# Reading a nanobody interface on a Sphingomonas acetyltransferase

The target, an acetyltransferase from an unclassified Sphingomonas (possibly a single domain of it): MRSKGPVRIGRGTFLGYGSRILTGVTLGEGCVVGANAVVNRSFPAYSMIAGIPARRIKAFNLASGEWEAVGD

The starting binder, a nanobody (VHH): QVQLQESGGGVVGPGGSLRLACAFSGRTSSIQILAWFRQTPGEERDFVAAINWEGTVLSYGDFVEGRFTITRDNAKNTVNLQMNFLKPEDTADYYCAAFRFGPGEGPKRYWGQGTQVTVSS

Folding the sequences together gives this model.
């Protein structure tokens, strides 16, 4: 069985303790991955990511300058 | 501390062009986003454009409509905004901003002093 490809982690992304990033996933720059998260898909830059499986819970809004909660 | 100084503002006729520059100096560690905002009196600052530290454009405000280009000049330690096809509604104070990211919190935002752009006949 083949790997899904390399893991790519953008500049400045913080990986919380115990987080796991599955093969083939790309995380954009400036992401924040919560502790123990299991990241099974790619997320764009400046995403706050948590859970099992991981979901984007906040996104950085350039206009407001704040992390803002995202909907589903 | 990072310090930001804008320049290049002025008065121009409709359809004209201006090039703004923002010189940044001081502590640049963990600066990840450089941006331009603009403000008219009595209104909140409006997002214009952002670029990452490495020179990749992140976003433009919807009103830009392809008329402005943000770039980074590593040799001069500047972030620049080329503004073409200027309209009277582009009249505003233009501010450079830098965002320093830290773990677990929203970024710290630093502002320059602003440079005025006036578009009038």
């Amino acid at each position: 069985m083949r790997s899904k490809g390399p893991v790519r982690i953008g500049r400045g992304t913080f990986l919380g303790y115990g987080s796991r990033i599955l093969t083939g996933v790309t995380l954009g720059e400036g992401c924040v991955v919560g502790a123990n998260a299991v990241v099974n898909r790619s997320f764009p830059a400046y995403s706050m990511i948590a859970g099992i499986p991981a979901r984007r819970i906040k996104a950085f809004n350039l206009a407001s300058g704040e992390w803002e909660a995202v909907g589903d | 501390q990072v310090q930001l100084q804008e320049s290049g503002g002025g008065v121009v006729g409709p359809g004209g062009s201006l090039r703004l520059a923002c010189a940044f100096s001081g502590r640049t560690s963990s600066i990840q986003i450089l941006a331009w905002f603009r403000q008219t009196p009595g209104e909140e600052r409006d997002f214009v454009a952002a670029i990452n530290w490495e020179g990749t454009v992140l976003s433009y405000g919807d009103f830009v409509e392809g008329r402005f280009t943000i770039t980074r000049d590593n040799a001069k330690n500047t972030v620049n905004l080329q503004m073409n096809f200027l309209k009277p509604e582009d009249t505003a104070d233009y501010y450079c901003a830098a965002f320093r990211f830290g773990p677990g919190e929203g970024p710290k935002r630093y502002w320059g002093q602003g440079t005025q752009v006036t578009v009038s006949s």

Residues are numbered sequentially along each chain, not by an antibody scheme. The target site combines a largely hydrophobic surface (Phe14, Tyr46, Phe60, Leu62, Ala63 and Trp67) with the charged loop residues Arg11 and Glu29. All three binder CDRs reach it, and framework Phe37 and Phe47 rest against target Ala63.

Every structure and outcome here is computed, with no experiment behind it. Each variant is compared with the reference, the best design so far, and its edits are kept only if it takes over that role.

## 1. Gln32Met + Gly106Ala

Binder Gln32 in CDR1 rests on target Arg11, while Gly106 in CDR3 grazes target Trp67. What follows when both become more hydrophobic?

The variant is predicted to bind better and becomes the reference. Met32 lies against target Arg11, Gly12, Glu29 and Tyr46, while Ala106 still only grazes Trp67. The flexible methionine probably fills this spot more fully, though the pair does not separate the two effects.

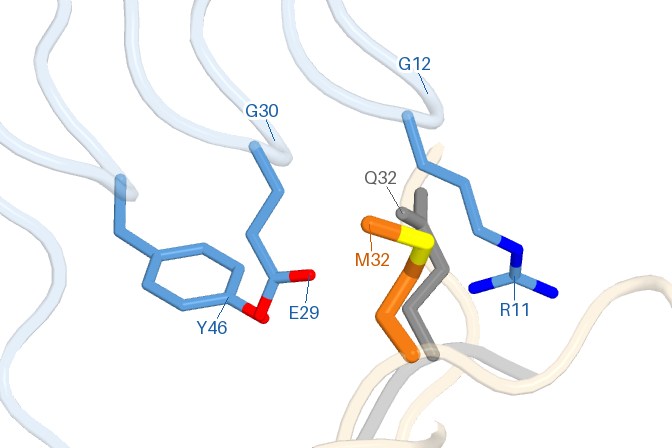
Gln32Met near target Arg11, Gly12, Glu29 and Tyr46, with the old side chain gray, the new one orange and target residues blue. These views use one predicted model apiece and draw its polar contacts as dashes; the text counts only contacts that most of the models share.

## 2. Phe101Leu

In CDR3, binder Phe101 sits against target Tyr46, Phe60 and Trp67. How does a smaller, aliphatic side chain fare among these rings?

The edit is expected to enhance affinity and is carried forward. Leu101 keeps Tyr46 and Phe60 but leaves Trp67. Binder Phe99 now reaches target Gly65, and binder Arg109 gains a hydrogen bond to the target's Ala63 backbone, while Met32 leaves target Glu29. Less bulk may let CDR3 settle more comfortably.

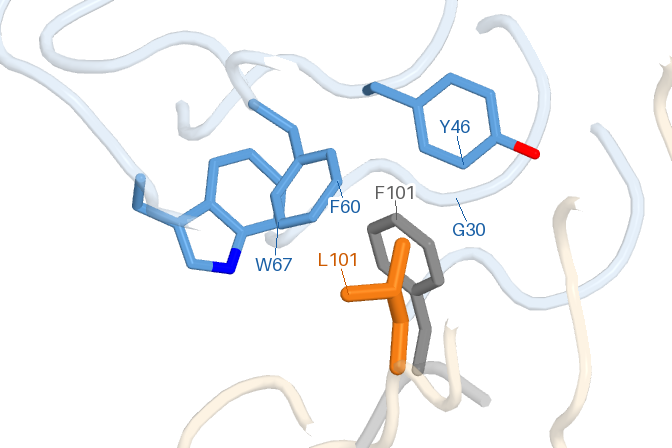
Phe101Leu beside target Tyr46, Phe60 and Trp67.

## 3. Asn52Ser + Trp53Ile + Gly104Ser

In CDR2, binder Asn52 hydrogen-bonds to and packs against target Glu29, and Trp53 leans on target Arg11. Gly104 in CDR3 has no lasting partner. What do these three replacements do?

Together they underperform in silico. Ser52 keeps the hydrogen bond without the packing, and neither Ile53 nor Ser104 holds a target contact. Binder Glu54 gains a salt bridge to Arg11, but binder Ile31 and Met32 let go of that residue. Thinner packing may explain the result, though no single edit can be blamed.

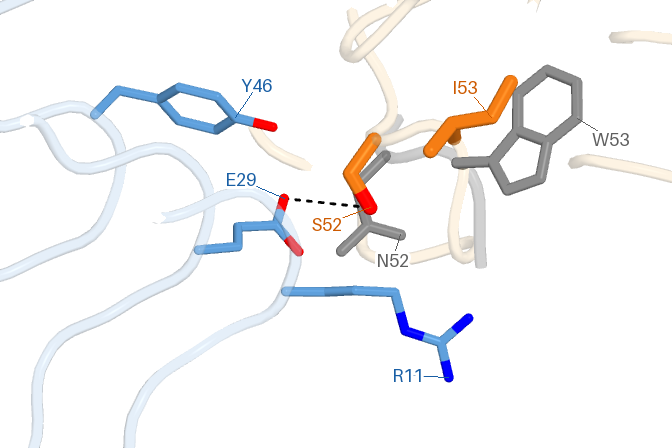
Asn52Ser and Trp53Ile with target Arg11, Glu29 and Tyr46.

## 4. Trp53Glu + Leu58Tyr

Binder Trp53 touches target Arg11, and Leu58, also in CDR2, touches target Tyr46. What happens with an acid by the arginine and a ring by the tyrosine?

Predicted binding is far worse, and no reliable pose emerges. Glu53 might be repelled by target Glu29, or Tyr58 might be too bulky, but there are no contacts to test either idea.

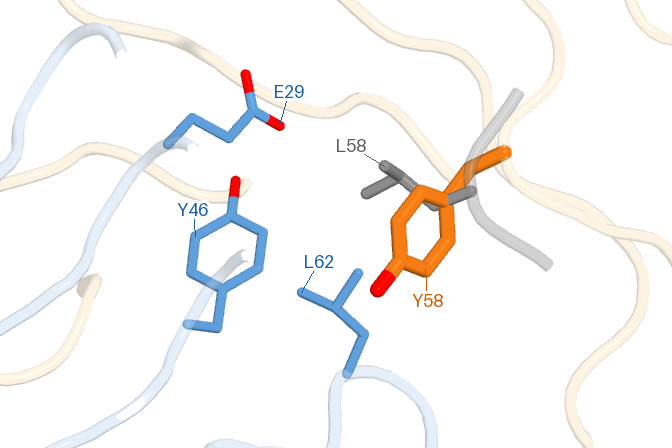
Leu58Tyr with target Glu29, Tyr46 and Leu62.

## 5. Ile31Asp + Ile33Val + Arg109Val

In CDR1, the backbone of binder Ile31 hydrogen-bonds to target Arg11, and Ile33 nestles against target Tyr46, Phe60 and Leu62. Arg109 in CDR3 bonds to the target backbone at Ala63 and Ser64. What is the effect of changing all three?

The combination is predicted to be severely damaging, leaving no trustworthy model of the complex. Valine cannot supply arginine's side-chain hydrogen bonds and has less reach than isoleucine, so several losses may coincide.

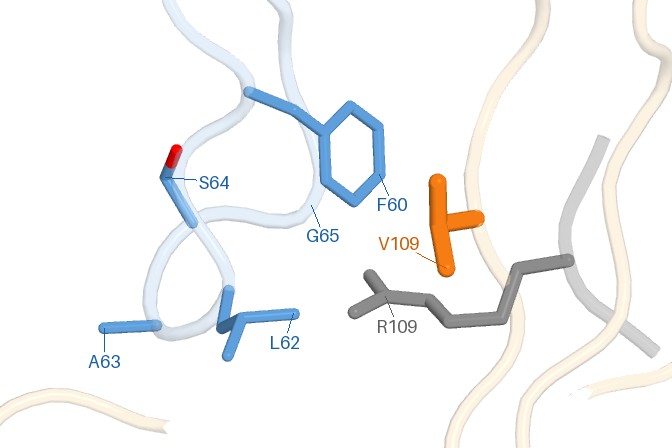
Arg109Val near target Leu62, Ala63, Ser64 and Gly65.

## 6. Arg109Asn

Binder Arg109 donates hydrogen bonds to the backbone of target Ala63 and Ser64. How does a shorter, neutral donor compare?

This variant is predicted to bind more weakly. Asn109 merely brushes target Gly65, and binder Met32 trades target Tyr46 for Glu29. Asparagine seems too short to reach the backbone carbonyls that arginine engages.

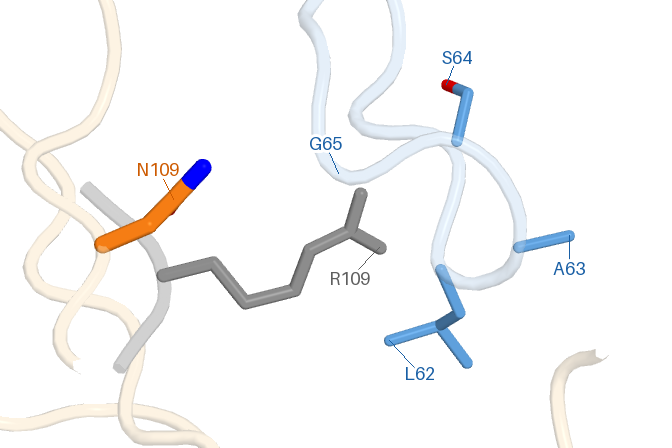
Arg109Asn alongside target Ala63, Ser64 and Gly65.

## 7. Met32Gln

Binder Met32 now covers target Arg11, Gly12 and Tyr46. What does restoring the original glutamine do?

The reversal is expected to reduce affinity. Gln32 hydrogen-bonds to the Gly12 backbone in place of that packing. Binder Leu101 gains contact with target Trp67, but binder Arg109 loses its bonds to the target backbone. This single edit supports a contribution from methionine in the first variant, probably through nonpolar packing.

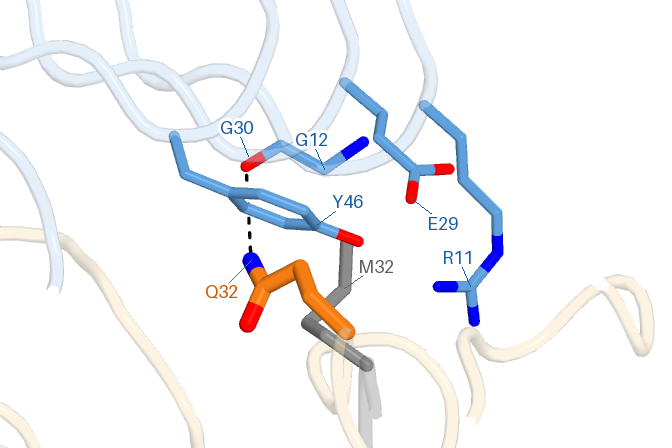
Met32Gln among target Arg11, Gly12 and Tyr46.

## 8. Met32Gln + Asn52Asp

Binder Met32 rests on target Arg11, Gly12 and Tyr46, and Asn52 bonds to target Glu29. What if the glutamine comes with an aspartate at 52?

The pair is predicted to bind much worse. Gln32 only skims its neighbors, and Asp52 puts a negative charge beside Glu29. Binder Glu54 forms a salt bridge to Arg11 as binder Ile31 loses its bond there. The drop exceeds that for Met32Gln alone, which suggests a cost from replacing a hydrogen-bond donor with a repelling charge.

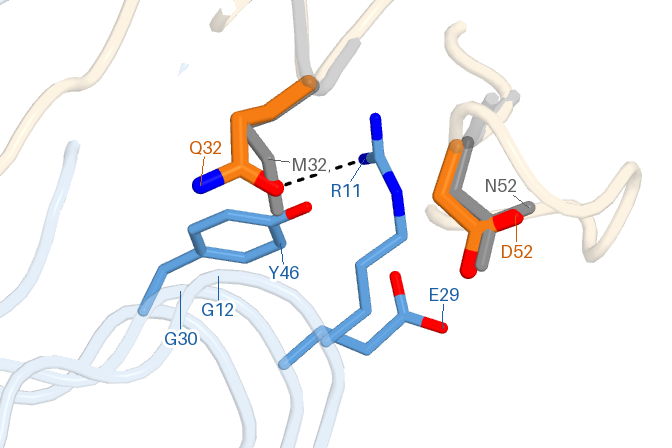
Met32Gln and Asn52Asp with target Arg11, Gly12, Glu29 and Tyr46.

## 9. Asn52Ile + Arg109Tyr

Binder Asn52 hydrogen-bonds to target Glu29, and Arg109 to the target's Ala63 and Ser64 backbone. How do less polar replacements perform?

They underperform badly in silico, with no dependable binding geometry. Isoleucine offers the carboxylate no side-chain donor, and tyrosine is a poor mimic of arginine. Either or both could be responsible.

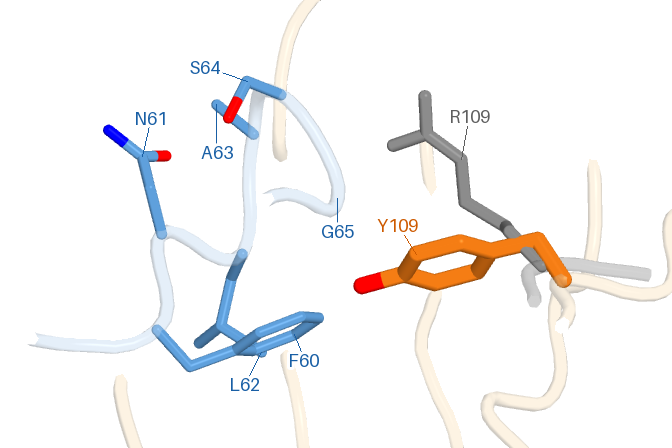
Arg109Tyr, overlaid on the reference's pose, near target Leu62, Ala63 and Ser64.

## 10. Met32Arg + Asn52Ser

Binder Met32 lies against target Arg11, Gly12 and Tyr46, with Asn52 on target Glu29. What comes of a positive charge at 32 and a smaller donor at 52?

The expected affinity falls. Arg32 packs against Tyr46 and makes a backbone hydrogen bond with it, but leaves Arg11 and Gly12. Ser52 retains only the hydrogen bond to Glu29. Binder Ile31 and Trp53 also release Arg11, which pairs with binder Glu54. Repulsion between the arginines may contribute, but its effect is not isolated.

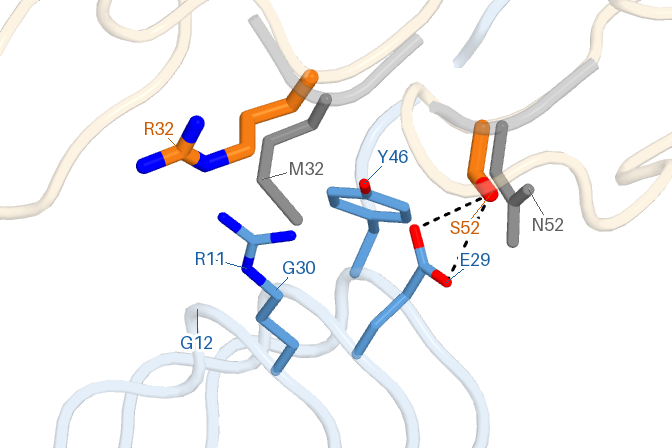
Met32Arg and Asn52Ser with target Arg11, Gly12, Glu29 and Tyr46.

## 11. Asn52Tyr

Binder Asn52 both touches and hydrogen-bonds to target Glu29. How does a large aromatic donor do in its place?

The edit is predicted to be highly damaging, and the binder finds no convincing pose. Tyrosine's hydroxyl sits much farther from the backbone than asparagine's amide, so the ring probably crowds the site while missing the hydrogen bond.

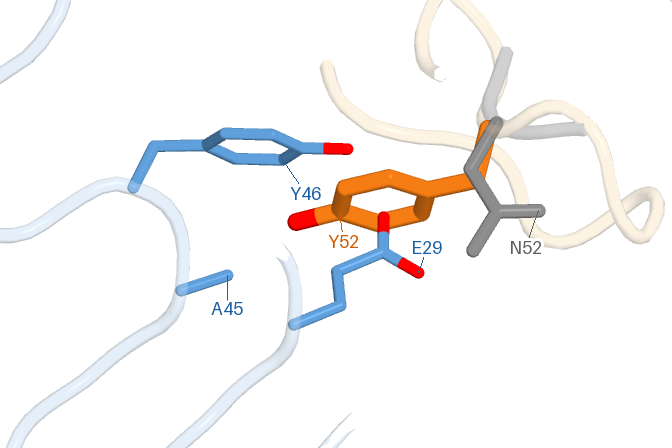
Asn52Tyr, overlaid on the reference's pose, near target Glu29, Ala45 and Tyr46.

## 12. Ile31Leu + Glu54Asp + Pro103Arg

Binder Ile31 bonds through its backbone to target Arg11, which Glu54 in CDR2 just brushes. Pro103 in CDR3 sits on target Phe14. What do two conservative swaps and a new charge produce?

The variant is predicted to bind far more weakly. Leu31 preserves the backbone bond, but Asp54 lies near the like-charged target Glu29, and Arg103 has no stable contact. Binder Asn52 stops packing against Glu29, and Arg109 loses its bond to target Ala63. Repulsion and lost packing plausibly add up.

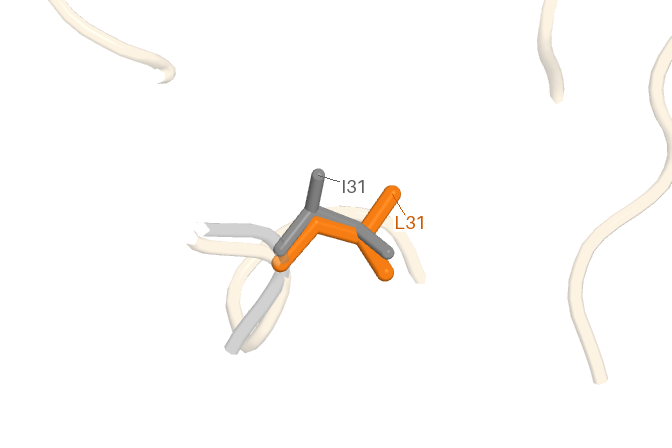
Ile31Leu, with no target residue near enough to be drawn.

## 13. Ile33Phe + Phe99Tyr

Binder Ile33 contacts target Tyr46, Phe60 and Leu62, while Phe99 in CDR3 contacts target Phe60 and Gly65. What does enlarging both do?

Binding is predicted to be worse. Phe33 keeps the same partners, and Tyr99 stays on Phe60 while swapping Gly65 for a hydrogen bond to the Leu62 backbone. However, binder Ala50 parts from target Leu62 and binder Pro107 from target Trp67. The added bulk may nudge neighboring residues away.

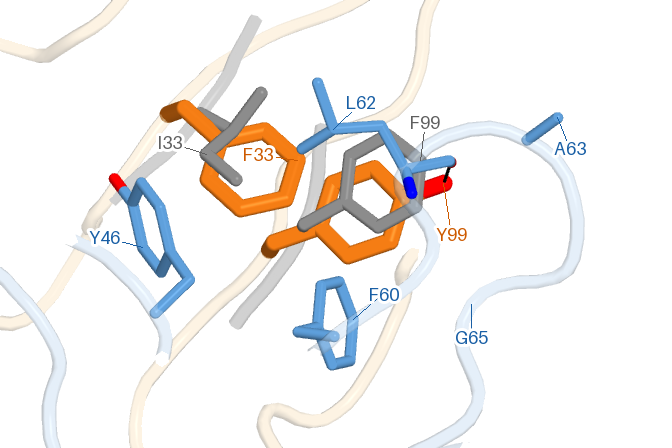
Ile33Phe and Phe99Tyr against target Tyr46, Phe60 and Leu62.

## 14. Ser59Asp

Binder Ser59 in CDR2 makes only glancing contact with target Leu62. What does a negative charge do here?

It is predicted to be tolerated, with essentially no change, so the reference stays. Asp59 remains just as peripheral, which probably explains the indifference, although binder Leu58 gains contact with Leu62.

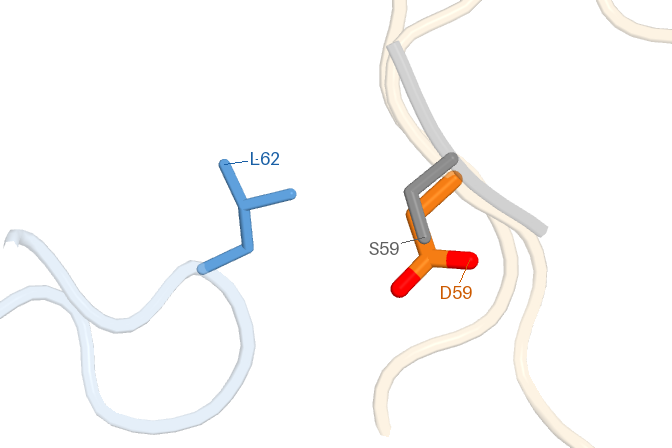
Ser59Asp next to target Leu62.

## 15. Trp53Ile + Phe99Asp + Pro107Ala

Binder Trp53 leans on target Arg11, Phe99 on target Phe60 and Gly65, and Pro107 in CDR3 on target Phe60 and Trp67. What happens when all three rings go?

The variant outperforms the reference in silico and replaces it. Asp99 still touches Phe60, while Ile53 and Ala107 only graze their old partners. Binder Glu54 forms a salt bridge with Arg11, and binder Leu58 and Glu105 reach target Leu62 and Met48, respectively. Binder Ile31 and Met32 release Arg11, and Pro103 leaves target Phe14.

The contacts do not clearly explain the gain, since the same salt bridge appears in variants that fare worse. No one edit can take the credit.

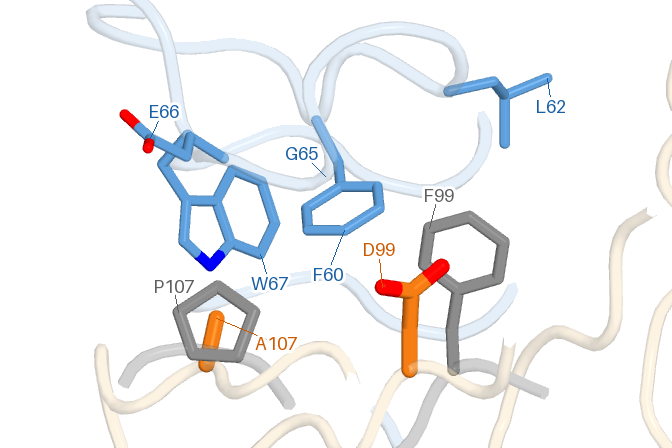
Phe99Asp and Pro107Ala near target Phe60, Gly65 and Trp67.

## 16. Asn52Ser + Glu105Arg

In the new reference, binder Asn52 still engages target Glu29, and Glu105 in CDR3 rests on target Met48. How does serine at 52 fare with a charge reversal at 105?

The pair is expected to reduce affinity. Ser52 hydrogen-bonds to Glu29 without packing against it, and Arg105 finds no regular partner. Binder Met32 shifts from target Gly12 to a backbone bond with Tyr46, and Pro103 returns to target Phe14. Lost packing at either edited position could be the cause.

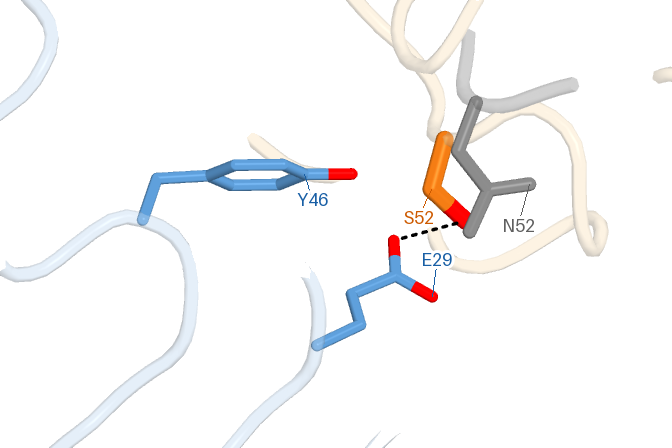
Asn52Ser beside target Glu29 and Tyr46.

## 17. Asn52Ser

Binder Asn52 supplies packing and a hydrogen bond to target Glu29. What does serine do on its own?

It is predicted to bind more weakly. Ser52 only skims target Glu29 and Tyr46, and binder Glu105 leaves target Met48 as Pro103 regains Phe14. Serine appears too small to match asparagine's fit, even in variants where it keeps the hydrogen bond.

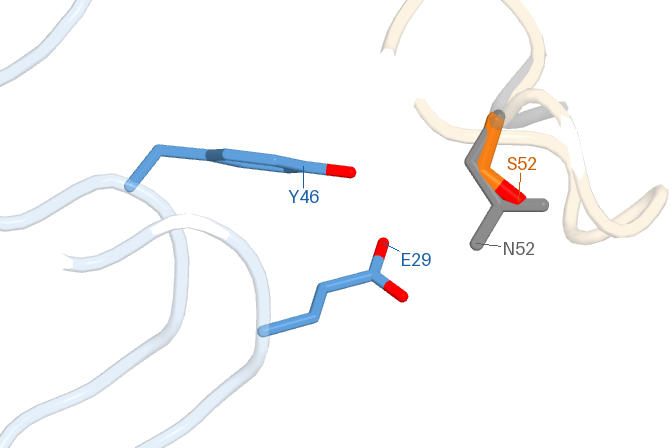
Asn52Ser alone, with target Glu29 and Tyr46.

## The resulting design

The best design overall is variant 15: QVQLQESGGGVVGPGGSLRLACAFSGRTSSIMILAWFRQTPGEERDFVAAINIEGTVLSYGDFVEGRFTITRDNAKNTVNLQMNFLKPEDTADYYCAADRLGPGEAAKRYWGQGTQVTVSS

It carries Gln32Met + Trp53Ile + Phe99Asp + Phe101Leu + Gly106Ala + Pro107Ala. It is predicted to bind far better than the starting nanobody, although its modelled interface is only moderately confident.

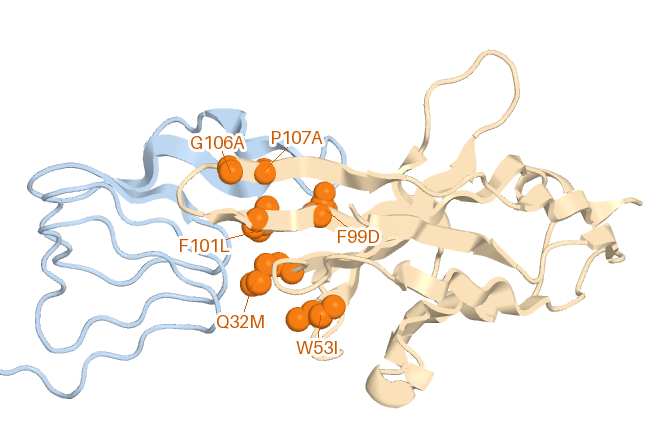
The whole final complex, with the target pale blue, the binder pale orange and side chains that differ from the start as orange spheres.

## What this target wants from a binder

The predictions favor moderately sized hydrophobic side chains over target Tyr46, Phe60 and Leu62, supplied by binder Ile33, Leu58 and Leu101. Binder Phe37, Phe47 and Ala50, never varied, cover the target's Leu62–Ala63 loop. At binder position 32, by target Gly12, methionine is preferred to glutamine.

Two polar positions stand out. Binder 52 favors asparagine, a compact neutral donor that also packs against target Glu29, and every variant replacing it fares worse. Binder 109 favors arginine, long enough to reach the target backbone, at Leu62 and Ala63 in the final design.

The predictions argue against negative charge beside target Glu29, shrinking or enlarging binder Asn52, and shortening Arg109. Extra aromatic bulk at binder 33, 58 and 99 also looks unhelpful, though it is tested only in combinations. Binder 59 accepts aspartate, and positions 53, 99 and 107 can give up their rings when changed together.